The target is a DUF4258 domain-containing protein from the DPANN group, possibly a single domain of it.

Target sequence: MDVSEALSIIKRGLKKEIVESKHFLDQCRDRNLEPASVREVLINNDLLGILEQDTDLYKILFFYEQRKDLNIILKILPDKRLRLVTLFPCYSERRKR

Starting nanobody, numbered sequentially along the chain: QVQLVESGGGLVQAGGSLRLSCAASGNISSIIQMGWYRQTPGSQRELVATISLRGSGYAGNTNYVDSVKGRFTISGDNAKNTVYLQMSSLKPEDTAVYYCNLWQVDRRTFEVEYYWGQGTQVTVSS

This is the structural model for those sequences.
Amino acid sequence: MDVSEALSIIKRGLKKEIVESKHFLDQCRDRNLEPASVREVLINNDLLGILEQDTDLYKILFFYEQRKDLNIILKILPDKRLRLVTLFPCYSERRKR
Amino acid sequence: QVQLVESGGGLVQAGGSLRLSCAASGNISSIIQMGWYRQTPGSQRELVATISLRGSGYAGNTNYVDSVKGRFTISGDNAKNTVYLQMSSLKPEDTAVYYCNLWQVDRRTFEVEYYWGQGTQVTVSS
């Protein structure tokens, strides 16, 4: 699946029922992030980057408040719902300086 | 299970260079990231550098802690599931045990798995 098609599926899937893994929820809790807030940012903002890690498995870089960039790993399920697998910070220089 | 084997550590004079290697073997699945961390006695492990082995055209393909930018370079060999850390202009404060880290998503369970090496000592004398 090309990146453009994957992005379309991901953007639509973020607006439907999603599967949140325990690891994703733990990462949110450990960082004092609300899962619903993360989802809203992904829905409403342009993504900084998207990378296919494996079949139907994507790493997405996005801006989150207070000048923090985050990565989320998600899986596109056979029924086109999304599984949110994990979340982790980006440690590189921010795109805007 | 995945095994990580570090090599390349040692004793070096300040201003010198070392190249660390970390080879992954075993039940390799969907590797998300490999990287290097370091630890001194009495402190928590500190991130040094990370790399996505499948990243290209992606702004966050490599990441470095500020204290090593311009001095350390992380690189990878996807075919060998191996990452390298080229360390240059070494300083006494770089002295630490350096640990390789790998995390992946299991293709069968979609669970996150983390693996650590046993570490390799880097000592920088003044």

All structures and binding changes here come from a computational model, and none is measured.

The first step combines Q33G, R54I and Y58D, and predicted binding goes down. In the starting design, the binder's Tyr58 in CDR2 rests against target Gly49, Leu51 and Leu61, while its Gln33 and Arg54 only graze the target. The variant yields no reliable complex. Putting a charge in place of an aromatic ring on a nonpolar patch is a plausible cost, but the mutations are not tested separately.

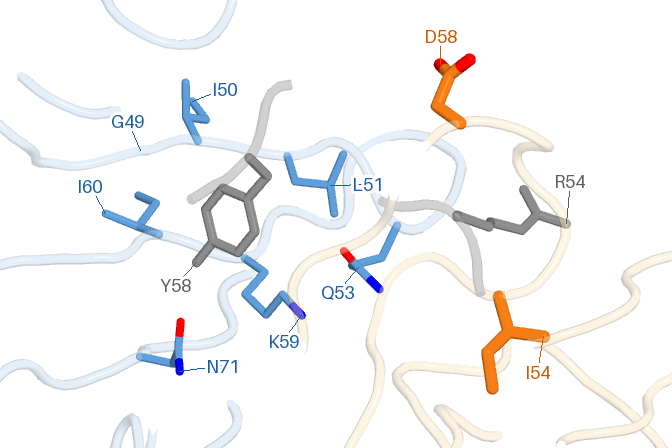
Y58D and R54I laid onto the earlier pose near target Gly49, Leu51 and Gln53, with old side chains in gray, new ones in orange and target residues in blue. Throughout, dashed lines are the polar contacts of just the one model drawn; the description keeps to bonds found in a majority of the models.

Predicted binding with G55Y and R107P worsens sharply against the template, the best design so far, and the model cannot place the variant with confidence. The binder's Arg107 in CDR3 forms a salt bridge with target Asp54, which proline cannot replace. Tyrosine also adds bulk where the binder's Gly55 just brushes target Leu51, so either mutation could be responsible.

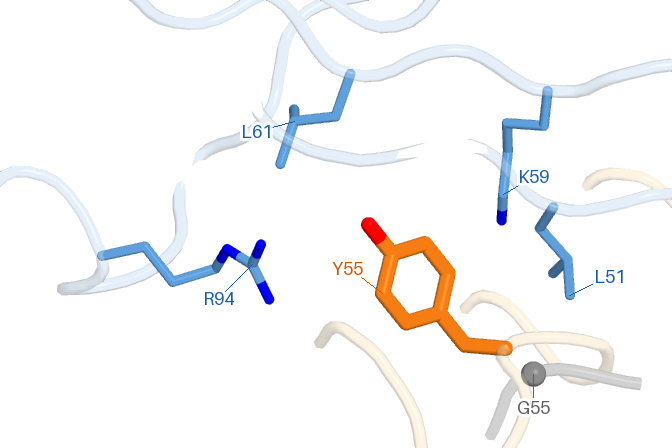
G55Y near target Leu51, Lys59 and Leu61.

Set against the template, the S52L, G55Y and Y58W variant is predicted to bind less well. All three mutations enlarge CDR2 residues facing the target strand around Leu51. With no dependable pose to inspect, crowding is only a possible explanation.

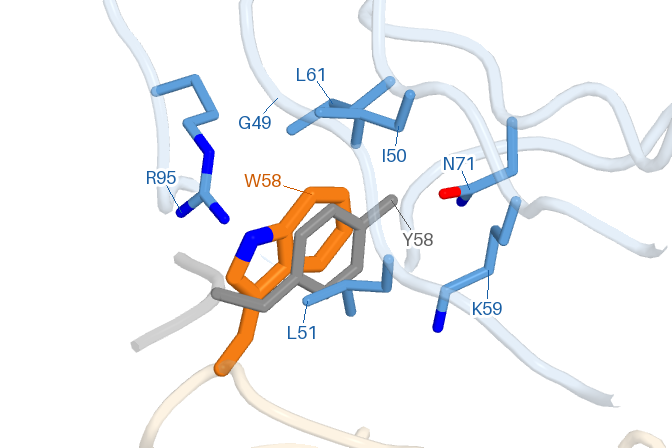
Y58W near target Gly49, Ile50, Leu51 and Leu61.

For S52Y, R54F and V105W, predicted binding goes far down. The binder's Val105 in CDR3 sits against target Leu57 and Val85, a spot that may be too tight for tryptophan. The other mutations put rings at CDR2 positions that have only marginal contact. No convincing complex emerges to tell these effects apart.

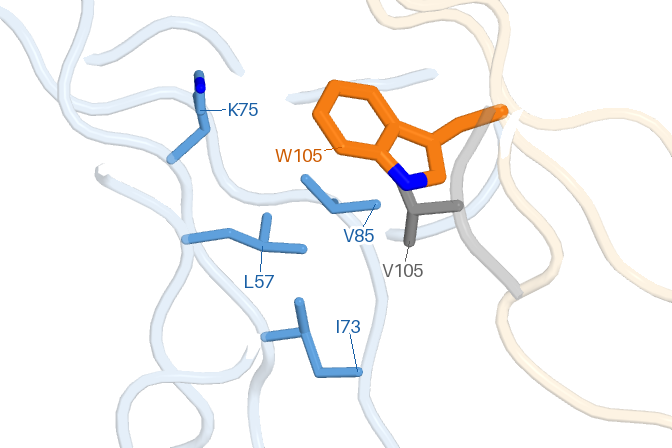
V105W among target Leu57, Ile73, Lys75 and Val85.

Modelled binding with F110D improves. The binder's Phe110 in CDR3 lies against target Lys75. Aspartate keeps that contact, adds a salt bridge to the same lysine and reaches target Arg83. This basic patch appears to suit a carboxylate better than a ring, and the variant becomes the template.

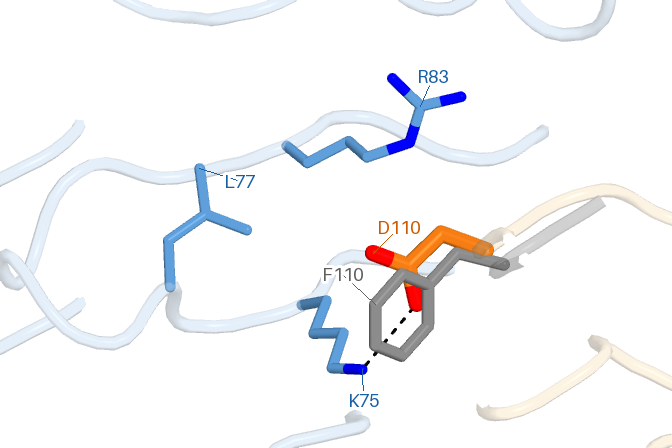
F110D beside target Lys75, Leu77 and Arg83.

The S56K, E111V and V112P variant is compared with the new template, and its predicted binding is superior. The binder's Lys56 makes a backbone-to-backbone hydrogen bond with target Glu52, where serine had no stable contact. Its Val111 gives up the glutamate's salt bridge to target Arg83, and Pro112 keeps the valine's place against target His23 and Thr86.

The binder also repositions. Its Tyr58 gains a backbone hydrogen bond with target Ile50, Ile32 gains one with target Gln53, and Trp103 reaches target Ile73. In exchange, binder Ile32, Tyr58 and Val105 let go of target Phe88, Leu51 and Leu57, respectively. Better backbone pairing along the target strand may underlie the gain, though no single mutation can be credited. All three are carried forward.

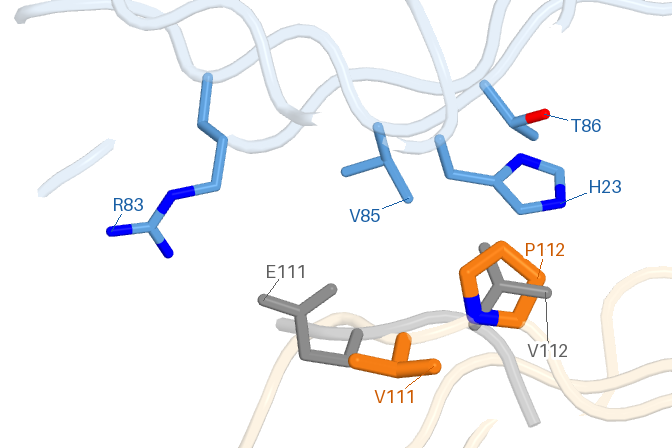
V112P and E111V near target His23, Arg83, Val85 and Thr86.

With G55I, G57D and R107K, expected binding falls steeply. The binder's Lys107 preserves the salt bridge to target Asp54, while its Ile55 and Asp57 find little to touch. The binder shifts and loses the backbone bonds from Lys56 to target Glu52 and from Tyr58 to target Ile50. This suggests that replacing the glycines disturbs CDR2, although the lysine may contribute.

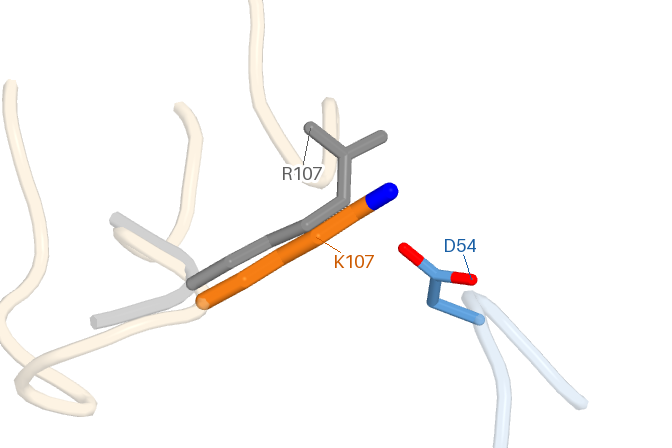
R107K beside target Asp54.

Predicted binding with G57L, D110N and Y114R is much worse, and the variant has no trustworthy pose. Asparagine removes the charge that pairs the binder's Asp110 with target Lys75 and Arg83. Leucine replaces a CDR2 glycine, and arginine replaces a tyrosine that now only skims target His23. Their separate costs are unknown.

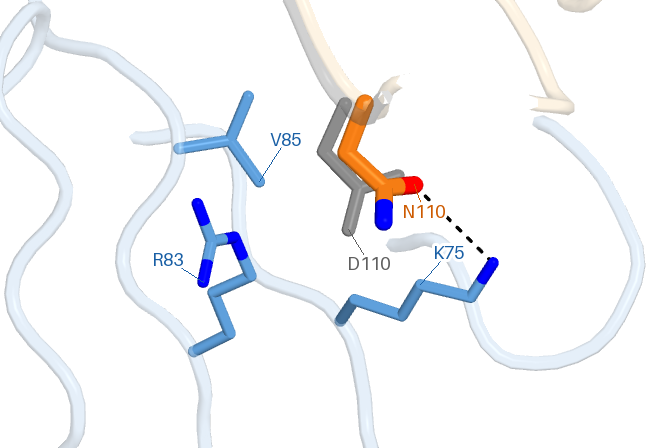
D110N near target Lys75, Arg83 and Val85.

Against the template, G55L alone gives inferior predicted binding. The leucine settles on target Leu51, and the binder's Arg107 adds a backbone hydrogen bond with target Lys75, so the contacts do not explain the decline. The loop may need a backbone shape that glycine adopts most easily.

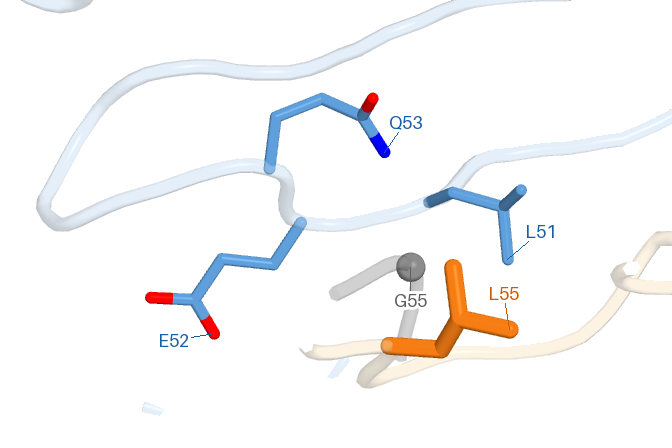
G55L beside target Leu51, Glu52 and Gln53.

For D110P, computed binding goes down sharply, and no credible complex is found. Proline cannot form the binder aspartate's salt bridges to target Lys75 and Arg83. It also constrains the CDR3 backbone, so the loss may reflect shape as well as charge.

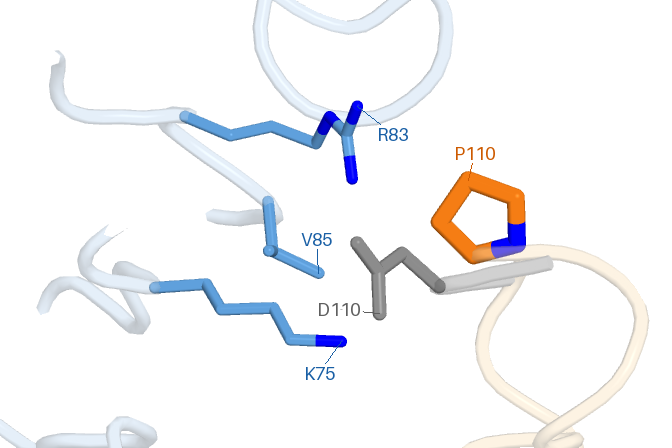
D110P laid onto the earlier pose near target Lys75, Arg83 and Val85.

Binding with Y58Q is predicted to worsen. The binder's glutamine retains the backbone bond with target Ile50 and still touches target Val3 and Ile50, but it loses the tyrosine's contact with target Gly49. The broad ring probably covers this nonpolar surface better than a slim polar side chain does.

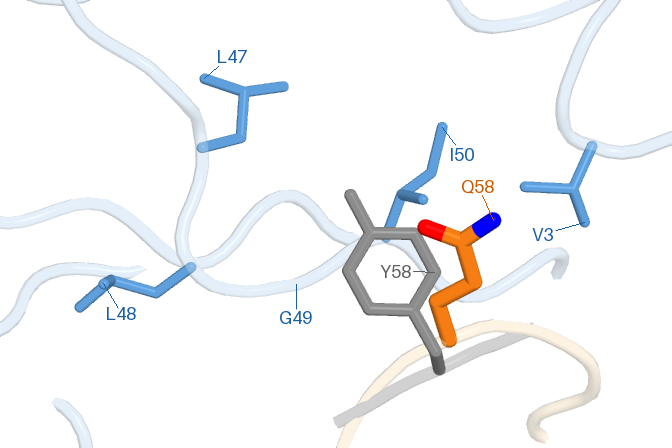
Y58Q near target Val3, Gly49 and Ile50.

The G57H variant is weighed against the template, and its modelled binding is weaker. The binder's Gly57 lies lightly against target Val3, Ile50 and Leu51, whereas histidine makes no lasting contact. The binder moves, and its backbone bonds to target Glu52 and Ile50 disappear, as they do in the variant containing G57D. Glycine here seems to let CDR2 line up with the target strand.

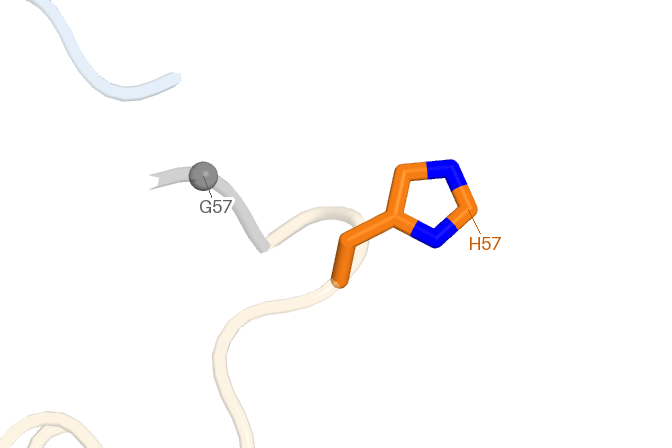
G57H, with the old binder laid onto the new pose and no target residue close enough to be drawn.

With R107M, predicted binding drops a long way. The binder's methionine lies against target Asp54 and Leu57 but cannot form a salt bridge. Elsewhere, binder Ile32 loses its backbone bond to target Gln53, and Tyr58 loses its hold on target Gly49 and Ile50. The charge pair appears to help seat the wider interface.

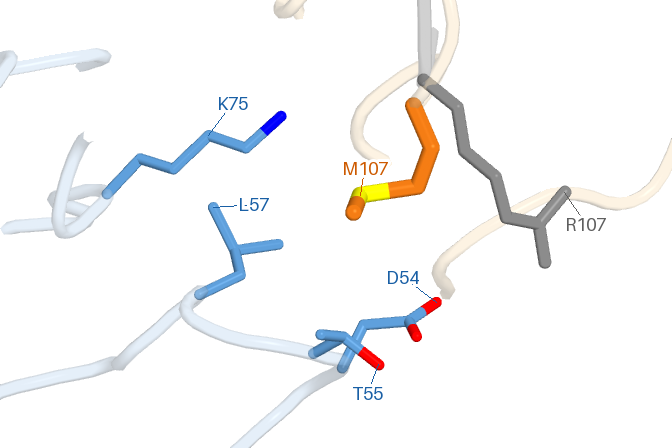
R107M near target Asp54, Leu57 and Lys75.

Expected binding with K56Y, G57Y and P112Y worsens greatly. Large rings replace the binder's Lys56 and Gly57 along the target strand, as well as its compact Pro112 against target His23 and Thr86. The model settles on no clear pose. Losing Gly57 is a likely factor given G57H, but the other mutations may add to it.

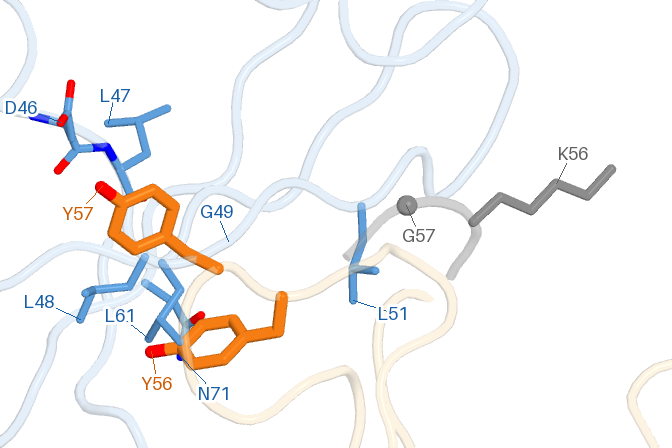
K56Y and G57Y laid onto the earlier pose near target Leu48, Gly49 and Leu51.

The I32A and Y114H variant is predicted to bind far less well than the template, and its placement is uncertain. The binder's Ile32 in CDR1 nestles against target Gln53 and Ile73, which alanine is probably too short to cover. Its Tyr114 has only slight contact with target His23, making I32A the likelier cause, though neither is tested alone.

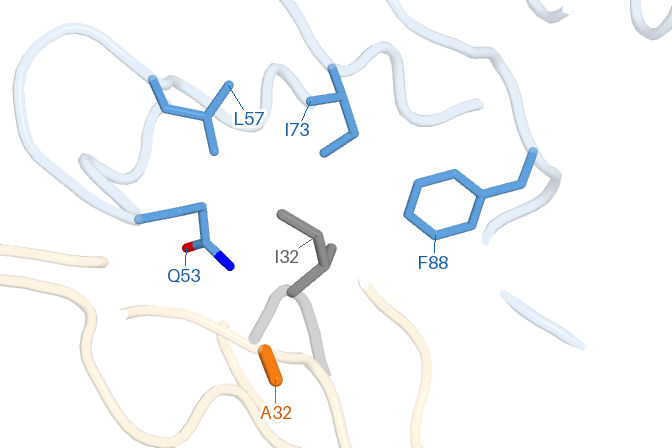
I32A laid onto the earlier pose near target Gln53, Leu57, Ile73 and Phe88.

For Q33D, predicted binding goes up. The binder's Gln33 in CDR1 only brushes target Lys59 and Phe88, while aspartate forms a salt bridge with Lys59. Turning a marginal contact into a charge pair likely accounts for the gain, and the mutation joins the template.

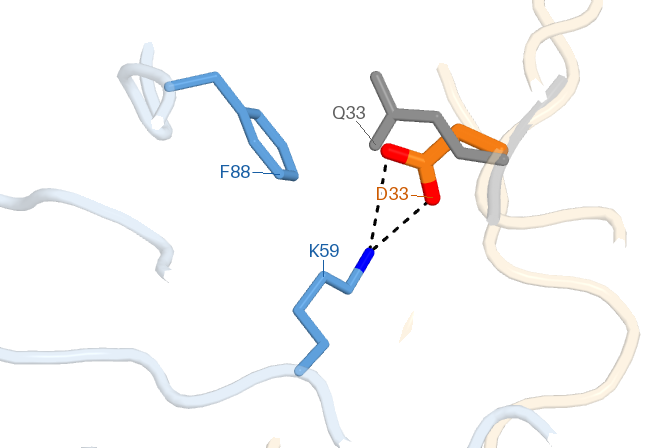
Q33D beside target Lys59 and Phe88.

Computed binding with S52D and K56I improves. The binder's Asp52 keeps the serine's hydrogen bond to target Gln53 and takes over the salt bridge to target Lys59 from binder Asp33. Its Ile56 retains the backbone bond with target Glu52, which therefore does not require lysine. Binder Ile31 gains a backbone bond to target Gln53, and binder Ala59 meets target Leu51. The credit cannot be divided, and both mutations are kept.

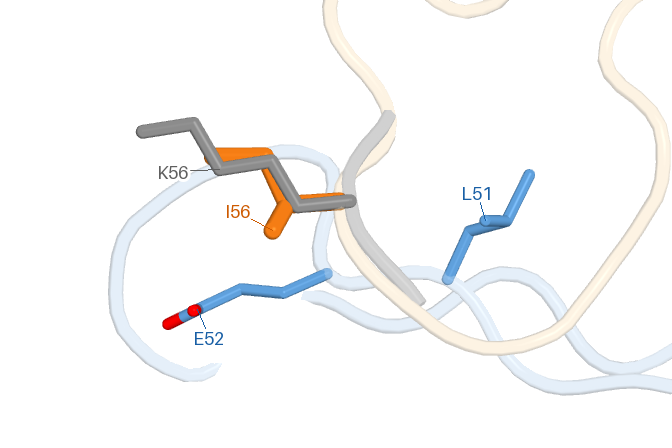
K56I beside target Leu51 and Glu52.

Measured against the template in the model, the G55S and P112S variant has far inferior predicted binding and no reliable pose. The binder's Pro112 fits against target His23, Val85 and Thr86, and serine offers less nonpolar surface and less rigidity. Replacing the binder's Gly55 may also unsettle CDR2, so the cause remains open.

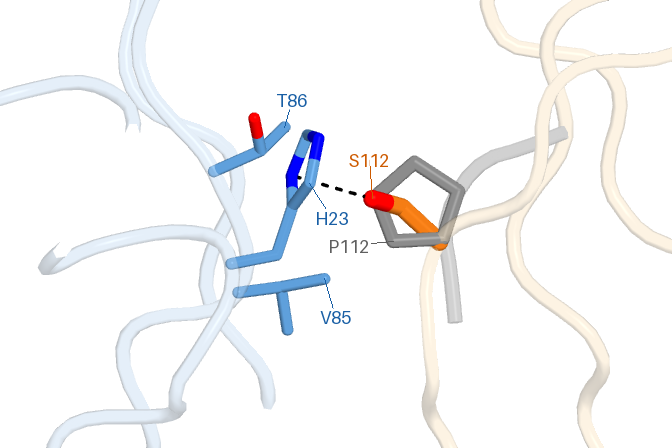
P112S near target His23, Val85 and Thr86.

The best design overall carries Q33D, S52D, S56I, F110D, E111V and V112P. It is predicted to bind far better than the starting nanobody, with a confidently modelled interface.

Final sequence: QVQLVESGGGLVQAGGSLRLSCAASGNISSIIDMGWYRQTPGSQRELVATIDLRGIGYAGNTNYVDSVKGRFTISGDNAKNTVYLQMSSLKPEDTAVYYCNLWQVDRRTDVPEYYWGQGTQVTVSS

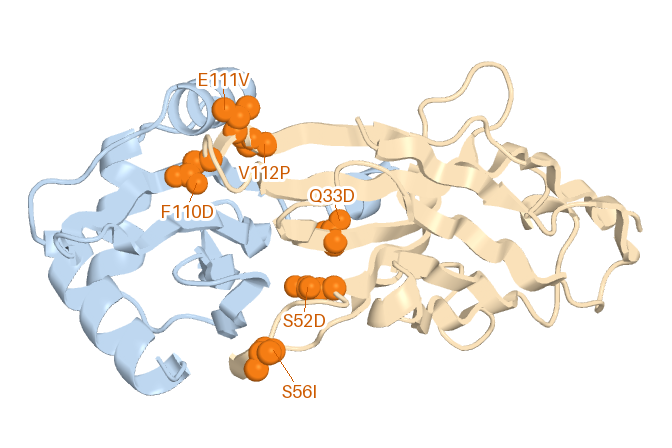
The final complex, with the target in pale blue, the binder in pale orange and side chains that differ from the start as orange spheres.

For this target, the predictions favor complementary charges around a nonpolar center. They favor aspartate at binder position 110 for target Lys75 and Arg83, and arginine at 107 for target Asp54. They also favor an acid within reach of target Lys59, supplied first by binder Asp33 and finally by Asp52. In the center, binder Ile32, Trp103, Val105 and Pro112 cover target Leu57, Ile73, Val85, Thr86 and Phe88. At the margins, binder Ser30 hydrogen-bonds to target Asp54, and framework Asn63 rests on target Tyr91.

Along the target strand from Ile50 to Gln53, the favored binder makes backbone hydrogen bonds through positions 31, 32, 56 and 58, with tyrosine at 58 and glycine at 55 and 57. The predictions argue against replacing either glycine or removing the charge at 107 or 110. Variants that add several bulky residues at once or shrink the nonpolar contacts also fare poorly, although those mutations are tested only in combination.